The target is LolB, an outer-membrane lipoprotein from Betaproteobacteria: MIAPSAGLLRTLRRSAGLTASFVLLAGCAAPKMPTAPGVDSWNGRLALSVDSNPPQSYAAGFDLHGTPQAGELLLATPLGTTLATVSWVPGRAEMVQGDQTTRRQSLSELSTDIGGATVPVAALFDWLNGQATEVDGWQADLSRHAEGKITARRTVPLPKAELRLIFQP

The starting design is a 64-residue minibinder: GDDDDDGSSSSAVAAMRAMFMRYFYEYDDDEALEQLFEFFYDLFGDDNPEALEELYEELLRARQ

The two are predicted to dock like this:
């Protein structure tokens, strides 16, 4: 006898996935946002290392949409499971991470609360667009931007941090 | 560039190893582990391909 009940738990996940797919399309049927001109859309991979004690390091896929004033950032595991979503509009920013929701009045305030090095999410738009904006001690190396690669570093204040981005230019 | 033996190269390898190991133990499917390897190879393969390859092989051997 080899039939443990482990299959029951997996069945629930598979069924939910298929049904959610269809509902997502119907949910997107109330989109306020067309694919508007001037709205950036980027996807790729990132790695963040923070030279804290103990050291912290993270790698994730990302999807970034919108503008520095209003947008959305989705972070996913290498295999595509959602880790977090960050969204912002003028006057409000929100991060959903599992069961937890963090709300602040701005993306800047929200980034301060995420922990580790404070990554300037709004500056990502500049860097991805090939502009080496310096902010909050972060300096971006865009020498490989044409290859779809960005490295940004913060050496002060401590702890030191490094962000790598891979994207489609 | 030349090997900067000091903090930058070895620190970057250590960070890469820690990131990879965090995900490696969450998956036990060969296809998933190959996707994980490719994900990291895109991020670090230009700088440290051998370090990543050696880590992957080492972790596969240690898994029984």
């Amino acid at each position: 006898m080899i039939a443990p009940s482990a299959g029951l738990l997996r069945t629930l996940r598979r069924s939910a996935g298929l049904t959610a797919s269809f509902v997502l399309l119907a949910g997107c049927a109330a989109p306020k946002m067309p694919t508007a001109p001037g709205v950036d859309s980027w996807n790729g991979r990132l790695a963040l290392s923070v030279d804290s004690n103990p050291p912290q390091s993270y790698a994730a896929g990302f999807d970034l949409h919108g503008t520095p004033q209003a947008g959305e950032l989705l972070l996913a595991t290498p295999l595509g499971t959602t880790l977090a979503t960050v969204s912002w509009v003028p006057g409000r920013a929100e991060m959903v991470q599992g069961d937890q929701t963090t709300r602040r009045q701005s993306l800047s305030e929200l980034s301060t609360d995420i922990g580790g090095a404070t990554v300037p999410v709004a500056a990502l738009f500049d860097w991805l667009n090939g502009q080496a904006t310096e902010v909050d001690g972060w300096q971006a190396d865009l020498s490989r931007h044409a290859e779809g690669k960005i490295t940004a570093r913060r050496t002060v204040p401590l702890p030191k941090a490094e962000l790598r981005l891979i994207f489609q230019p | 560039g030349d090997d900067d033996d000091d903090g930058s190269s070895s620190s970057a390898v250590a960070a890469m190893r820690a990131m990879f190991m965090r995900y490696f133990y969450e998956y036990d499917d060969d296809e998933a582990l190959e996707q994980l390897f490719e994900f990291f190879y895109d991020l670090f393969g230009d700088d440290n391909p051998e370090a990543l390859e050696e880590l992957y092989e080492e972790l596969l051997r240690a898994r029984q």

The site is a stretch of LolB's β-sheet, including R45, A47, S57, A59 and R164, bordered by loop residues P78 and L79. The binder meets it mainly with its first two helices. All structures and binding outcomes here are computed, and none has been measured.

## Step 1

M19->K/Y23->K/L43->N puts polar side chains where M19 and Y23 lie against target A59, and L43 against target A47 and I166. Once this variant is adopted, the binder is predicted to bind far more loosely. No reliable pose emerges, plausibly because burying polar groups on this nonpolar patch is costly.

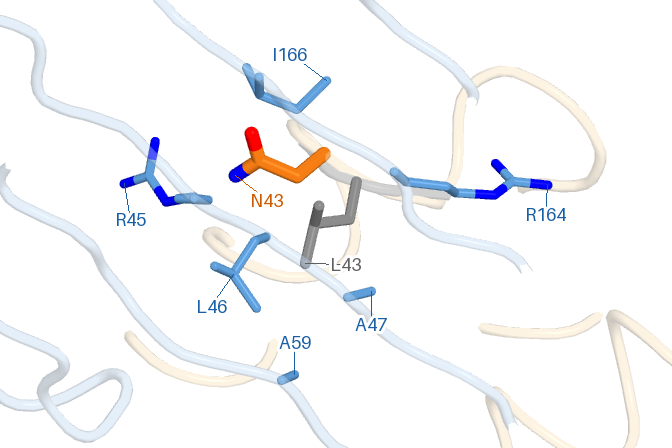
L43->N overlaid on the earlier pose near target A47 and I166, with the old side chain gray, the new orange and the target blue. The close-ups each come from a single predicted structure, whose polar contacts are dashed; the text counts only contacts that most of the models share.

## Step 2

A32->W/L43->R/D47->W replaces an alanine grazing target L79, the same leucine, and an aspartate paired with target R164. The predicted grip loosens sharply, leaving no dependable pose. An arginine at 43 would sit between target R45 and R164, where repulsion is likely.

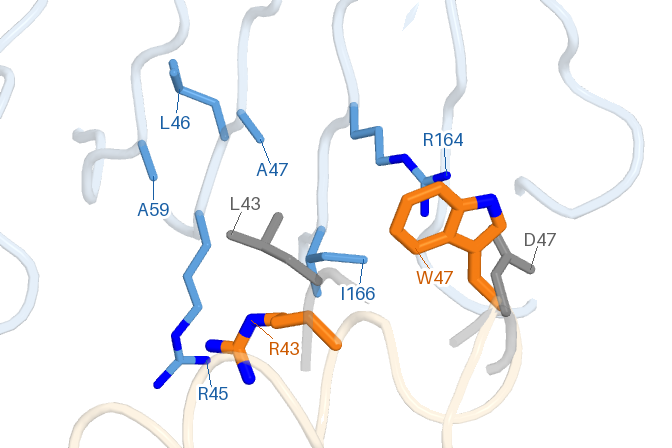
L43->R/D47->W overlaid on the earlier pose near target R45 and R164.

## Step 3

In S11->R/A12->S/P49->G, only A12 touches the target, brushing R164. Once these substitutions are introduced, the modelled interaction strengthens. S12 hydrogen-bonds to target R164, while R11 and G49 make no lasting contact. The new hydroxyl is a plausible, though not isolated, cause. All three carry forward into the best design so far.

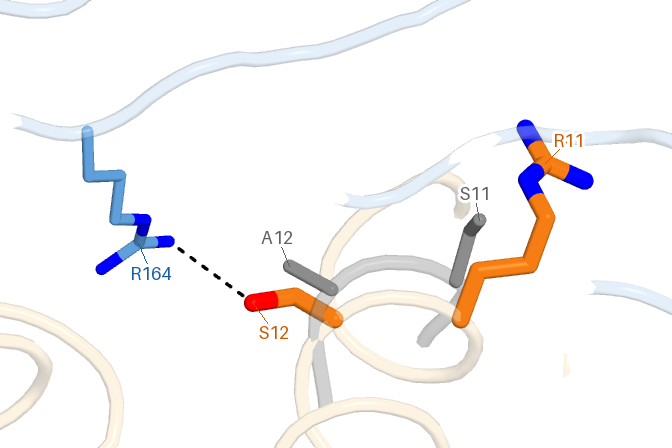
A12->S/S11->R with target R164.

## Step 4

S12->N/A15->V/R22->K/F39->T alters that serine, two residues near target S57, and F39, which spans target R45, A59, A60, G61 and P78. Predicted binding becomes much looser. K22 keeps the arginine's backbone hydrogen bond, but N12 loses the serine's, and T39 reaches only target R45. Threonine is probably too small to cover this flat surface.

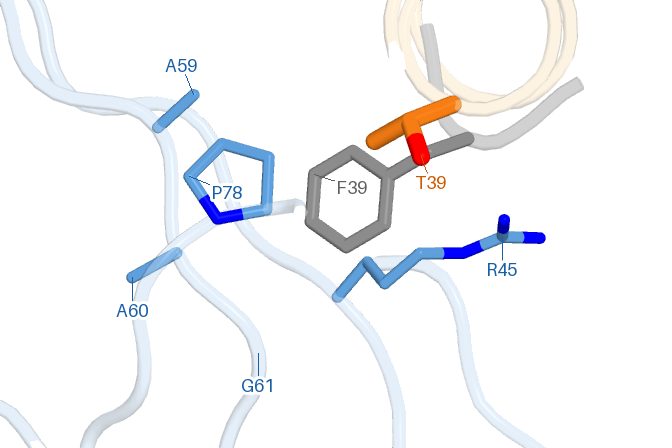
F39->T with target R45, A59, A60, G61 and P78.

## Step 5

R22->M/L43->M/D46->M/D47->Q changes the leucine, the hydrogen-bond donor to target S57, and aspartates paired with target R144, K149 and R164. The computed grip loosens greatly. M43 packs much as leucine did, but M22 loses contact and the loop's salt bridges give way to packing and a hydrogen bond. Neutral groups probably suit this basic edge less well.

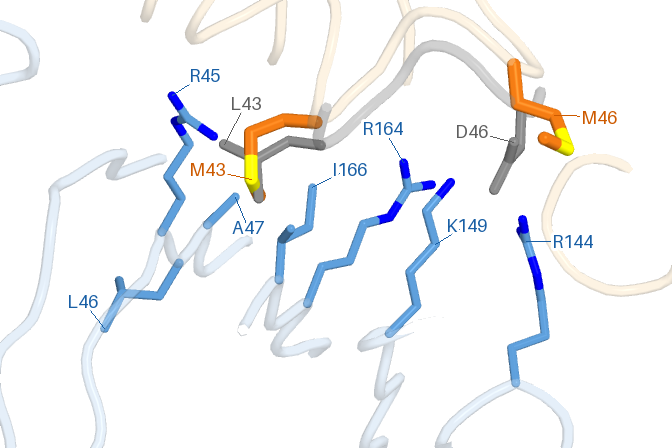
L43->M/D46->M with target A47, I166, R144 and K149.

## Step 6

Q35->W/E38->K/F40->N/D46->N changes residues touching target L79, R45, A59 and the R144/K149 pair, respectively. The predicted interaction weakens drastically, with no trustworthy pose. Shedding negative charge beside basic target residues and losing a ring over target A59 could both contribute.

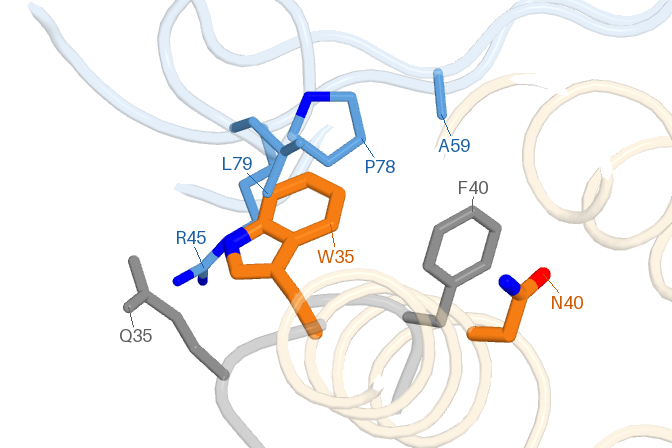
Q35->W/F40->N near target L79 and A59.

## Step 7

A18->N/Y27->I/F44->L replaces an alanine skimming target S57, a ring on target L79, and another on target A47 and R164. The binder is expected to hold far more loosely, and its placement becomes uncertain. The smaller aliphatic side chains may not fill the space the rings occupied.

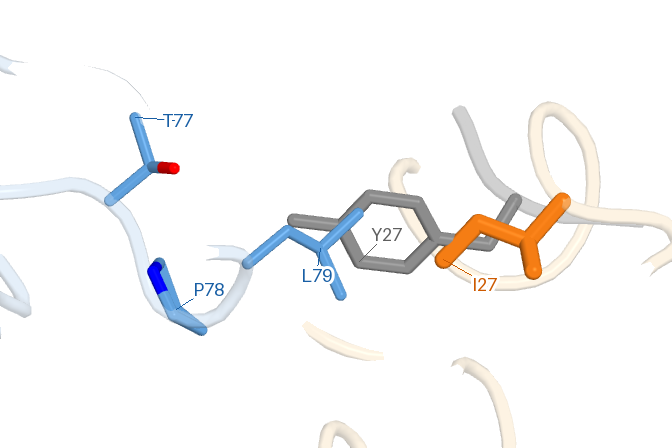
Y27->I near target T77, P78 and L79.

## Step 8

Y23->D/F39->L/D46->H swaps both rings bridging target A59 and P78, plus the aspartate facing target R144 and K149. The modelled grip slackens severely, and no convincing pose remains. Aspartate seems ill suited to that nonpolar surface, and leucine offers less area than phenylalanine.

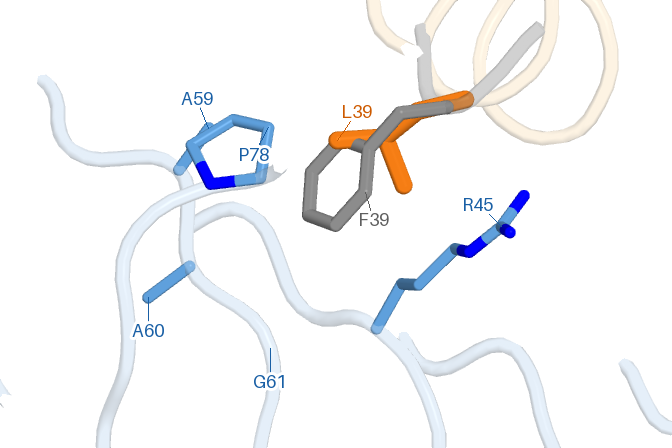
F39->L overlaid on the earlier pose near target A59, G61 and P78.

## Step 9

G7->D/M21->A/D28->E/L52->F involves only residues without steady target contact. The predicted interaction weakens greatly. The replacements stay clear of the target too, though M19 slips off target A47, and Y23 off target T77. Direct contacts don't explain the drop, which might reflect altered packing within the binder.

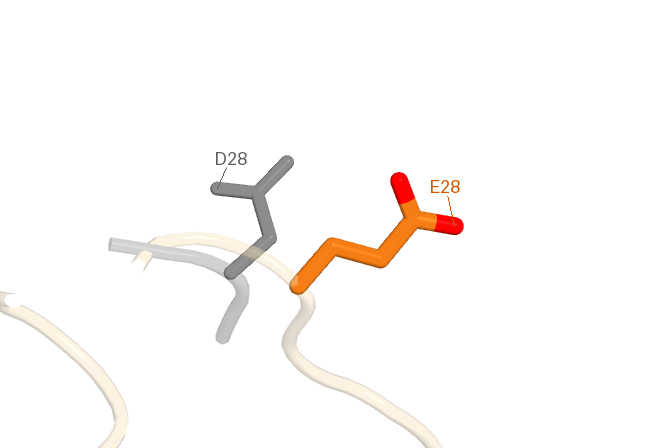
D28->E, with no target residue close enough to draw.

## Step 10

A15->G/Q35->N/D42->E changes an alanine near target S57, a glutamine resting on target L79, and an aspartate that salt-bridges target R45 and packs against it and I166. Computed binding is much looser. E42 keeps the bridge without the packing, and N35 only grazes target L79. Fit may matter alongside charge, and glycine may also destabilize helix 1.

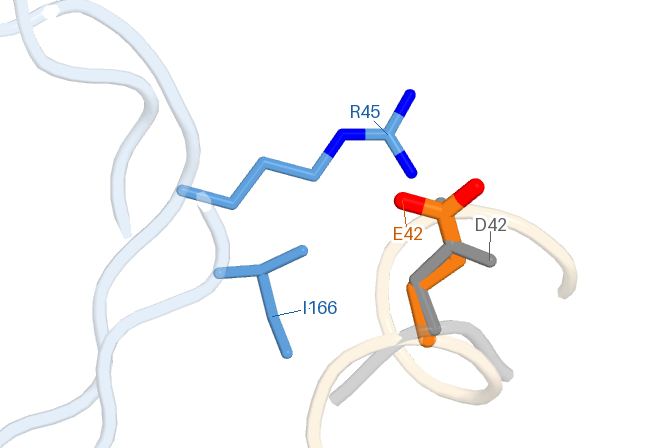
D42->E with target R45 and I166.

## Step 11

M19->Y/R22->Y/Y23->F/L43->M changes three residues along the target's S57–A59 strand and the leucine over target A47. The predicted grip loosens considerably. The pose shifts: Y19 hydrogen-bonds to target A59 and M43 stays packed, but Y22 loses contact, as do F40 with target A59 and F44 with target R164. Extra bulk at 19 may be displacing helix 2.

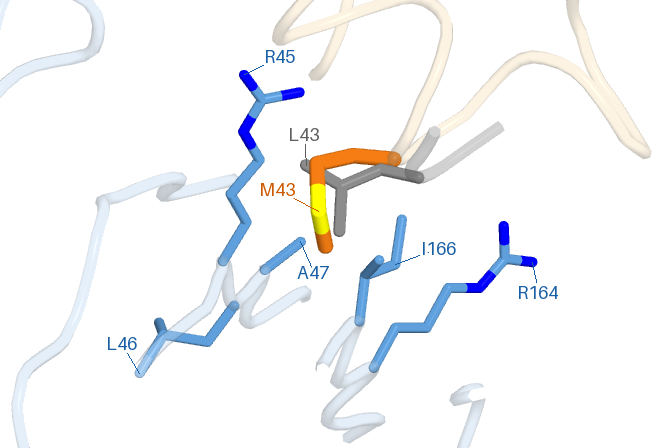
L43->M with target R45, A47, R164 and I166.

## Step 12

A18->T/Y23->H/F44->Y/N48->H replaces light contacts with target S57 and R164, the ring on target A59, T77 and P78, and the ring on target A47 and R164. The modelled interaction strengthens, and all four carry forward. Y44 keeps its predecessor's contacts, and R11 now packs against target D51. H23 touches only target P78, suggesting that tyrosine's hydrogen bond to target A59 is dispensable. No single substitution can be credited.

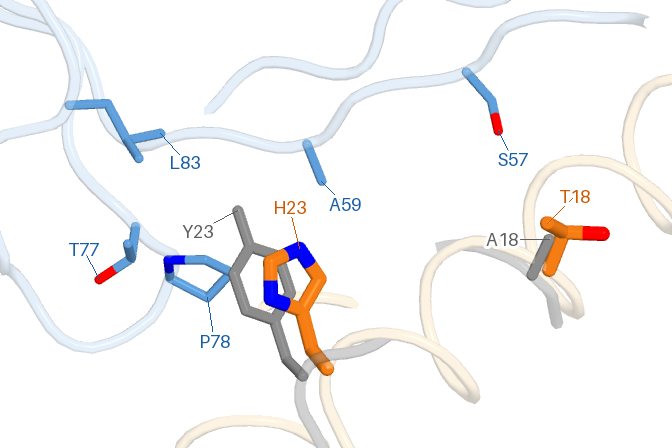
Y23->H/A18->T near target S57, A59 and P78.

## Step 13

A15->R/Y27->L/L36->I changes an alanine close to target S49 and S57 and residues on target L79 and P78. The binder is predicted to bind more loosely. L27 and I36 keep those loop contacts, and R15 salt-bridges target D51. However, R11 loses that same partner and S12 its bond to target R164, so the new bridge may merely displace existing contacts.

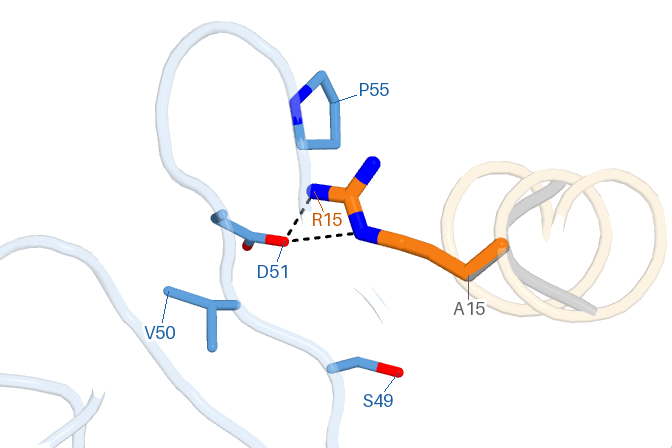
A15->R near target D51 and P55, with the old binder overlaid on the new pose.

## Step 14

Q35->E/F39->V/F40->Q/L43->V reworks the face of helix 2 that covers target L79, A59 and A47. The expected grip loosens dramatically, with no settled pose. Valines are short and poor helix formers, so both packing and helix stability probably suffer.

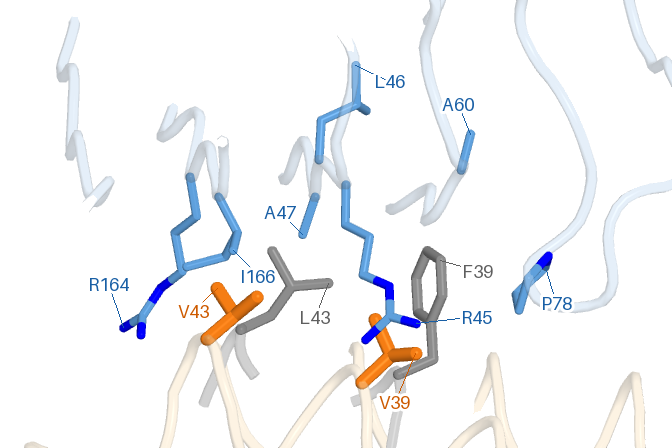
L43->V/F39->V overlaid on the earlier pose near target A47, A60 and P78.

## Step 15

R11->K/A15->G/F40->Y/Y44->K changes the partner of target D51, the alanine near target S57, and rings on target A59 and A47. The computed interaction weakens steeply, and the binder has no reliable placement. One suspect is K44, which would put a positive charge where a ring lay against target R164.

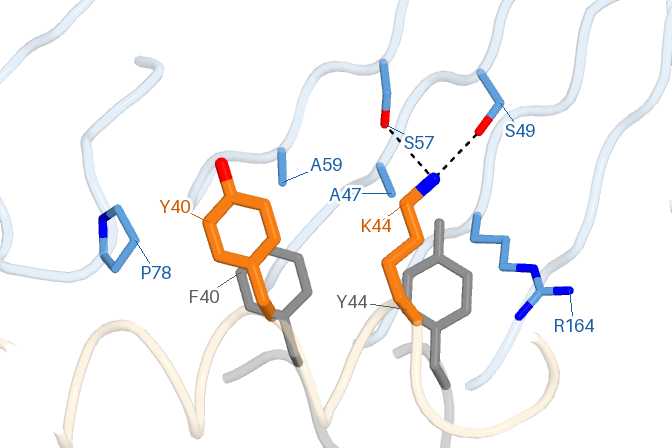
Y44->K/F40->Y near target A47, A59 and R164.

## Step 16

Y27->M/E38->K/D47->T/H48->E replaces the ring on target L79, a glutamate grazing target R45, and two neighbors of target R164. Predicted binding becomes looser. M27 still meets target L79, K38 makes no steady contact, and the salt bridge to target R164 passes from D47 to E48. L43 no longer packs on that arginine, so the relocated bridge may be an imperfect replacement.

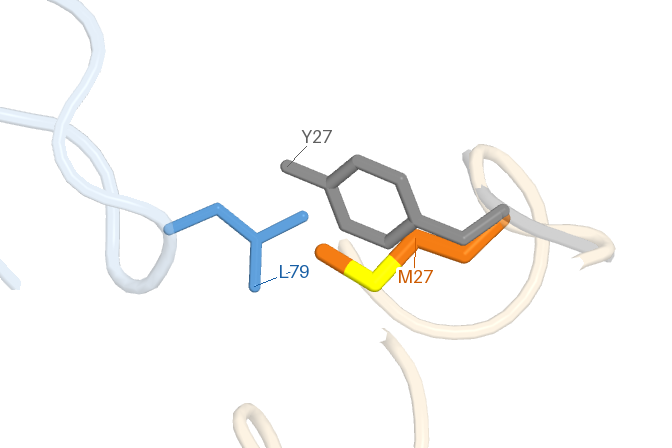
Y27->M with target L79, the old binder overlaid on the new pose.

## Step 17

S8->E/M19->F/Y27->M/F39->Y alters a serine near target R153 and E162, along with residues packed on target Y58, L79 and G61, respectively. The modelled grip loosens drastically, leaving no credible pose. Y27->M kept a pose in step 16, so suspicion falls more on the others, perhaps crowding at 19 or 39.

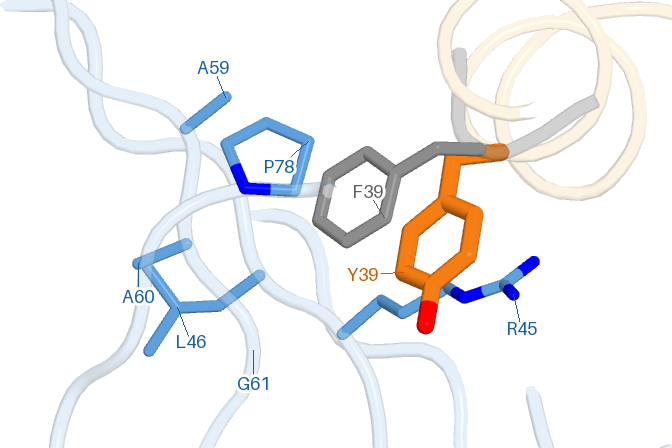
F39->Y overlaid on the earlier pose near target A59, G61 and P78.

## Step 18

In S8->A/S10->R/V13->A/F37->Y, only S8 touches the target, lightly, at R153 and E162. The predicted interaction strengthens, and all four are kept. A8 just brushes target R153 and the rest make no steady contact, so the interface offers little explanation. Alanine and arginine favor helices and may steady helix 1.

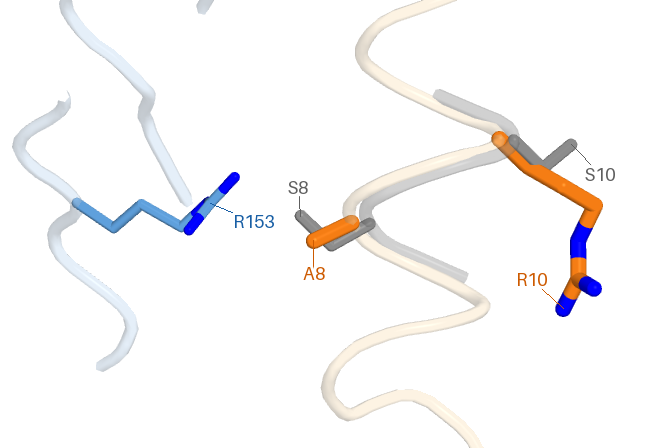
S8->A/S10->R near target R153, with the old binder overlaid on the new pose.

## What this target wants

The overall best design combines steps 3, 12 and 18 and is predicted to bind far better than the start: GDDDDDGASRRSAAAMRTMFMRHFYEYDDDEALEQLYEFFYDLYGDDHGEALEELYEELLRARQ

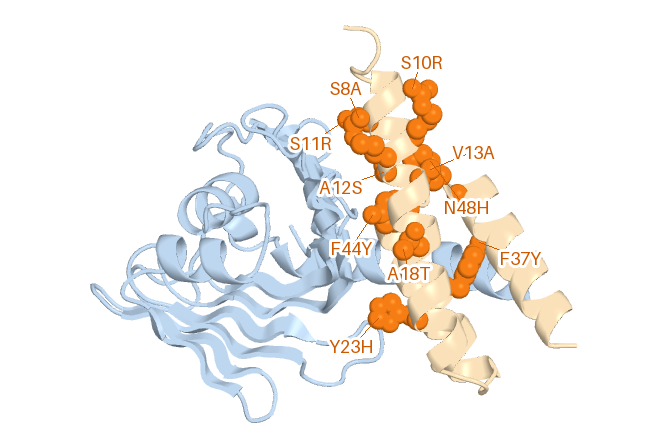
The final complex, with the target pale blue, the binder pale orange and side chains that differ from the start as orange spheres.

Because substitutions always came in groups, preferences at single positions are inferences. The predictions favor a hydrophobic center of M19, F39, F40 and L43 over the target's small A47, A59 and G61, with phenylalanine or tyrosine at 44 against target R164. H23, Y27, Q35 and L36 cover the target's P78–L79 loop.

Around that center, they favor matched charges: binder D42, D46 and D47 facing target R45, R144/K149 and R164, and binder R11 facing target D51. R22 supplies a hydrogen bond to the backbone of target S57, and S12 bonds to target E162 and R164.

The predictions disfavor designs that shrink the central side chains or make them polar, put a ring at 19, neutralize the acidic loop, or add positive charge beside the target's arginines. Every computed gain leaves M19, F39, F40, L43 and the three aspartates intact.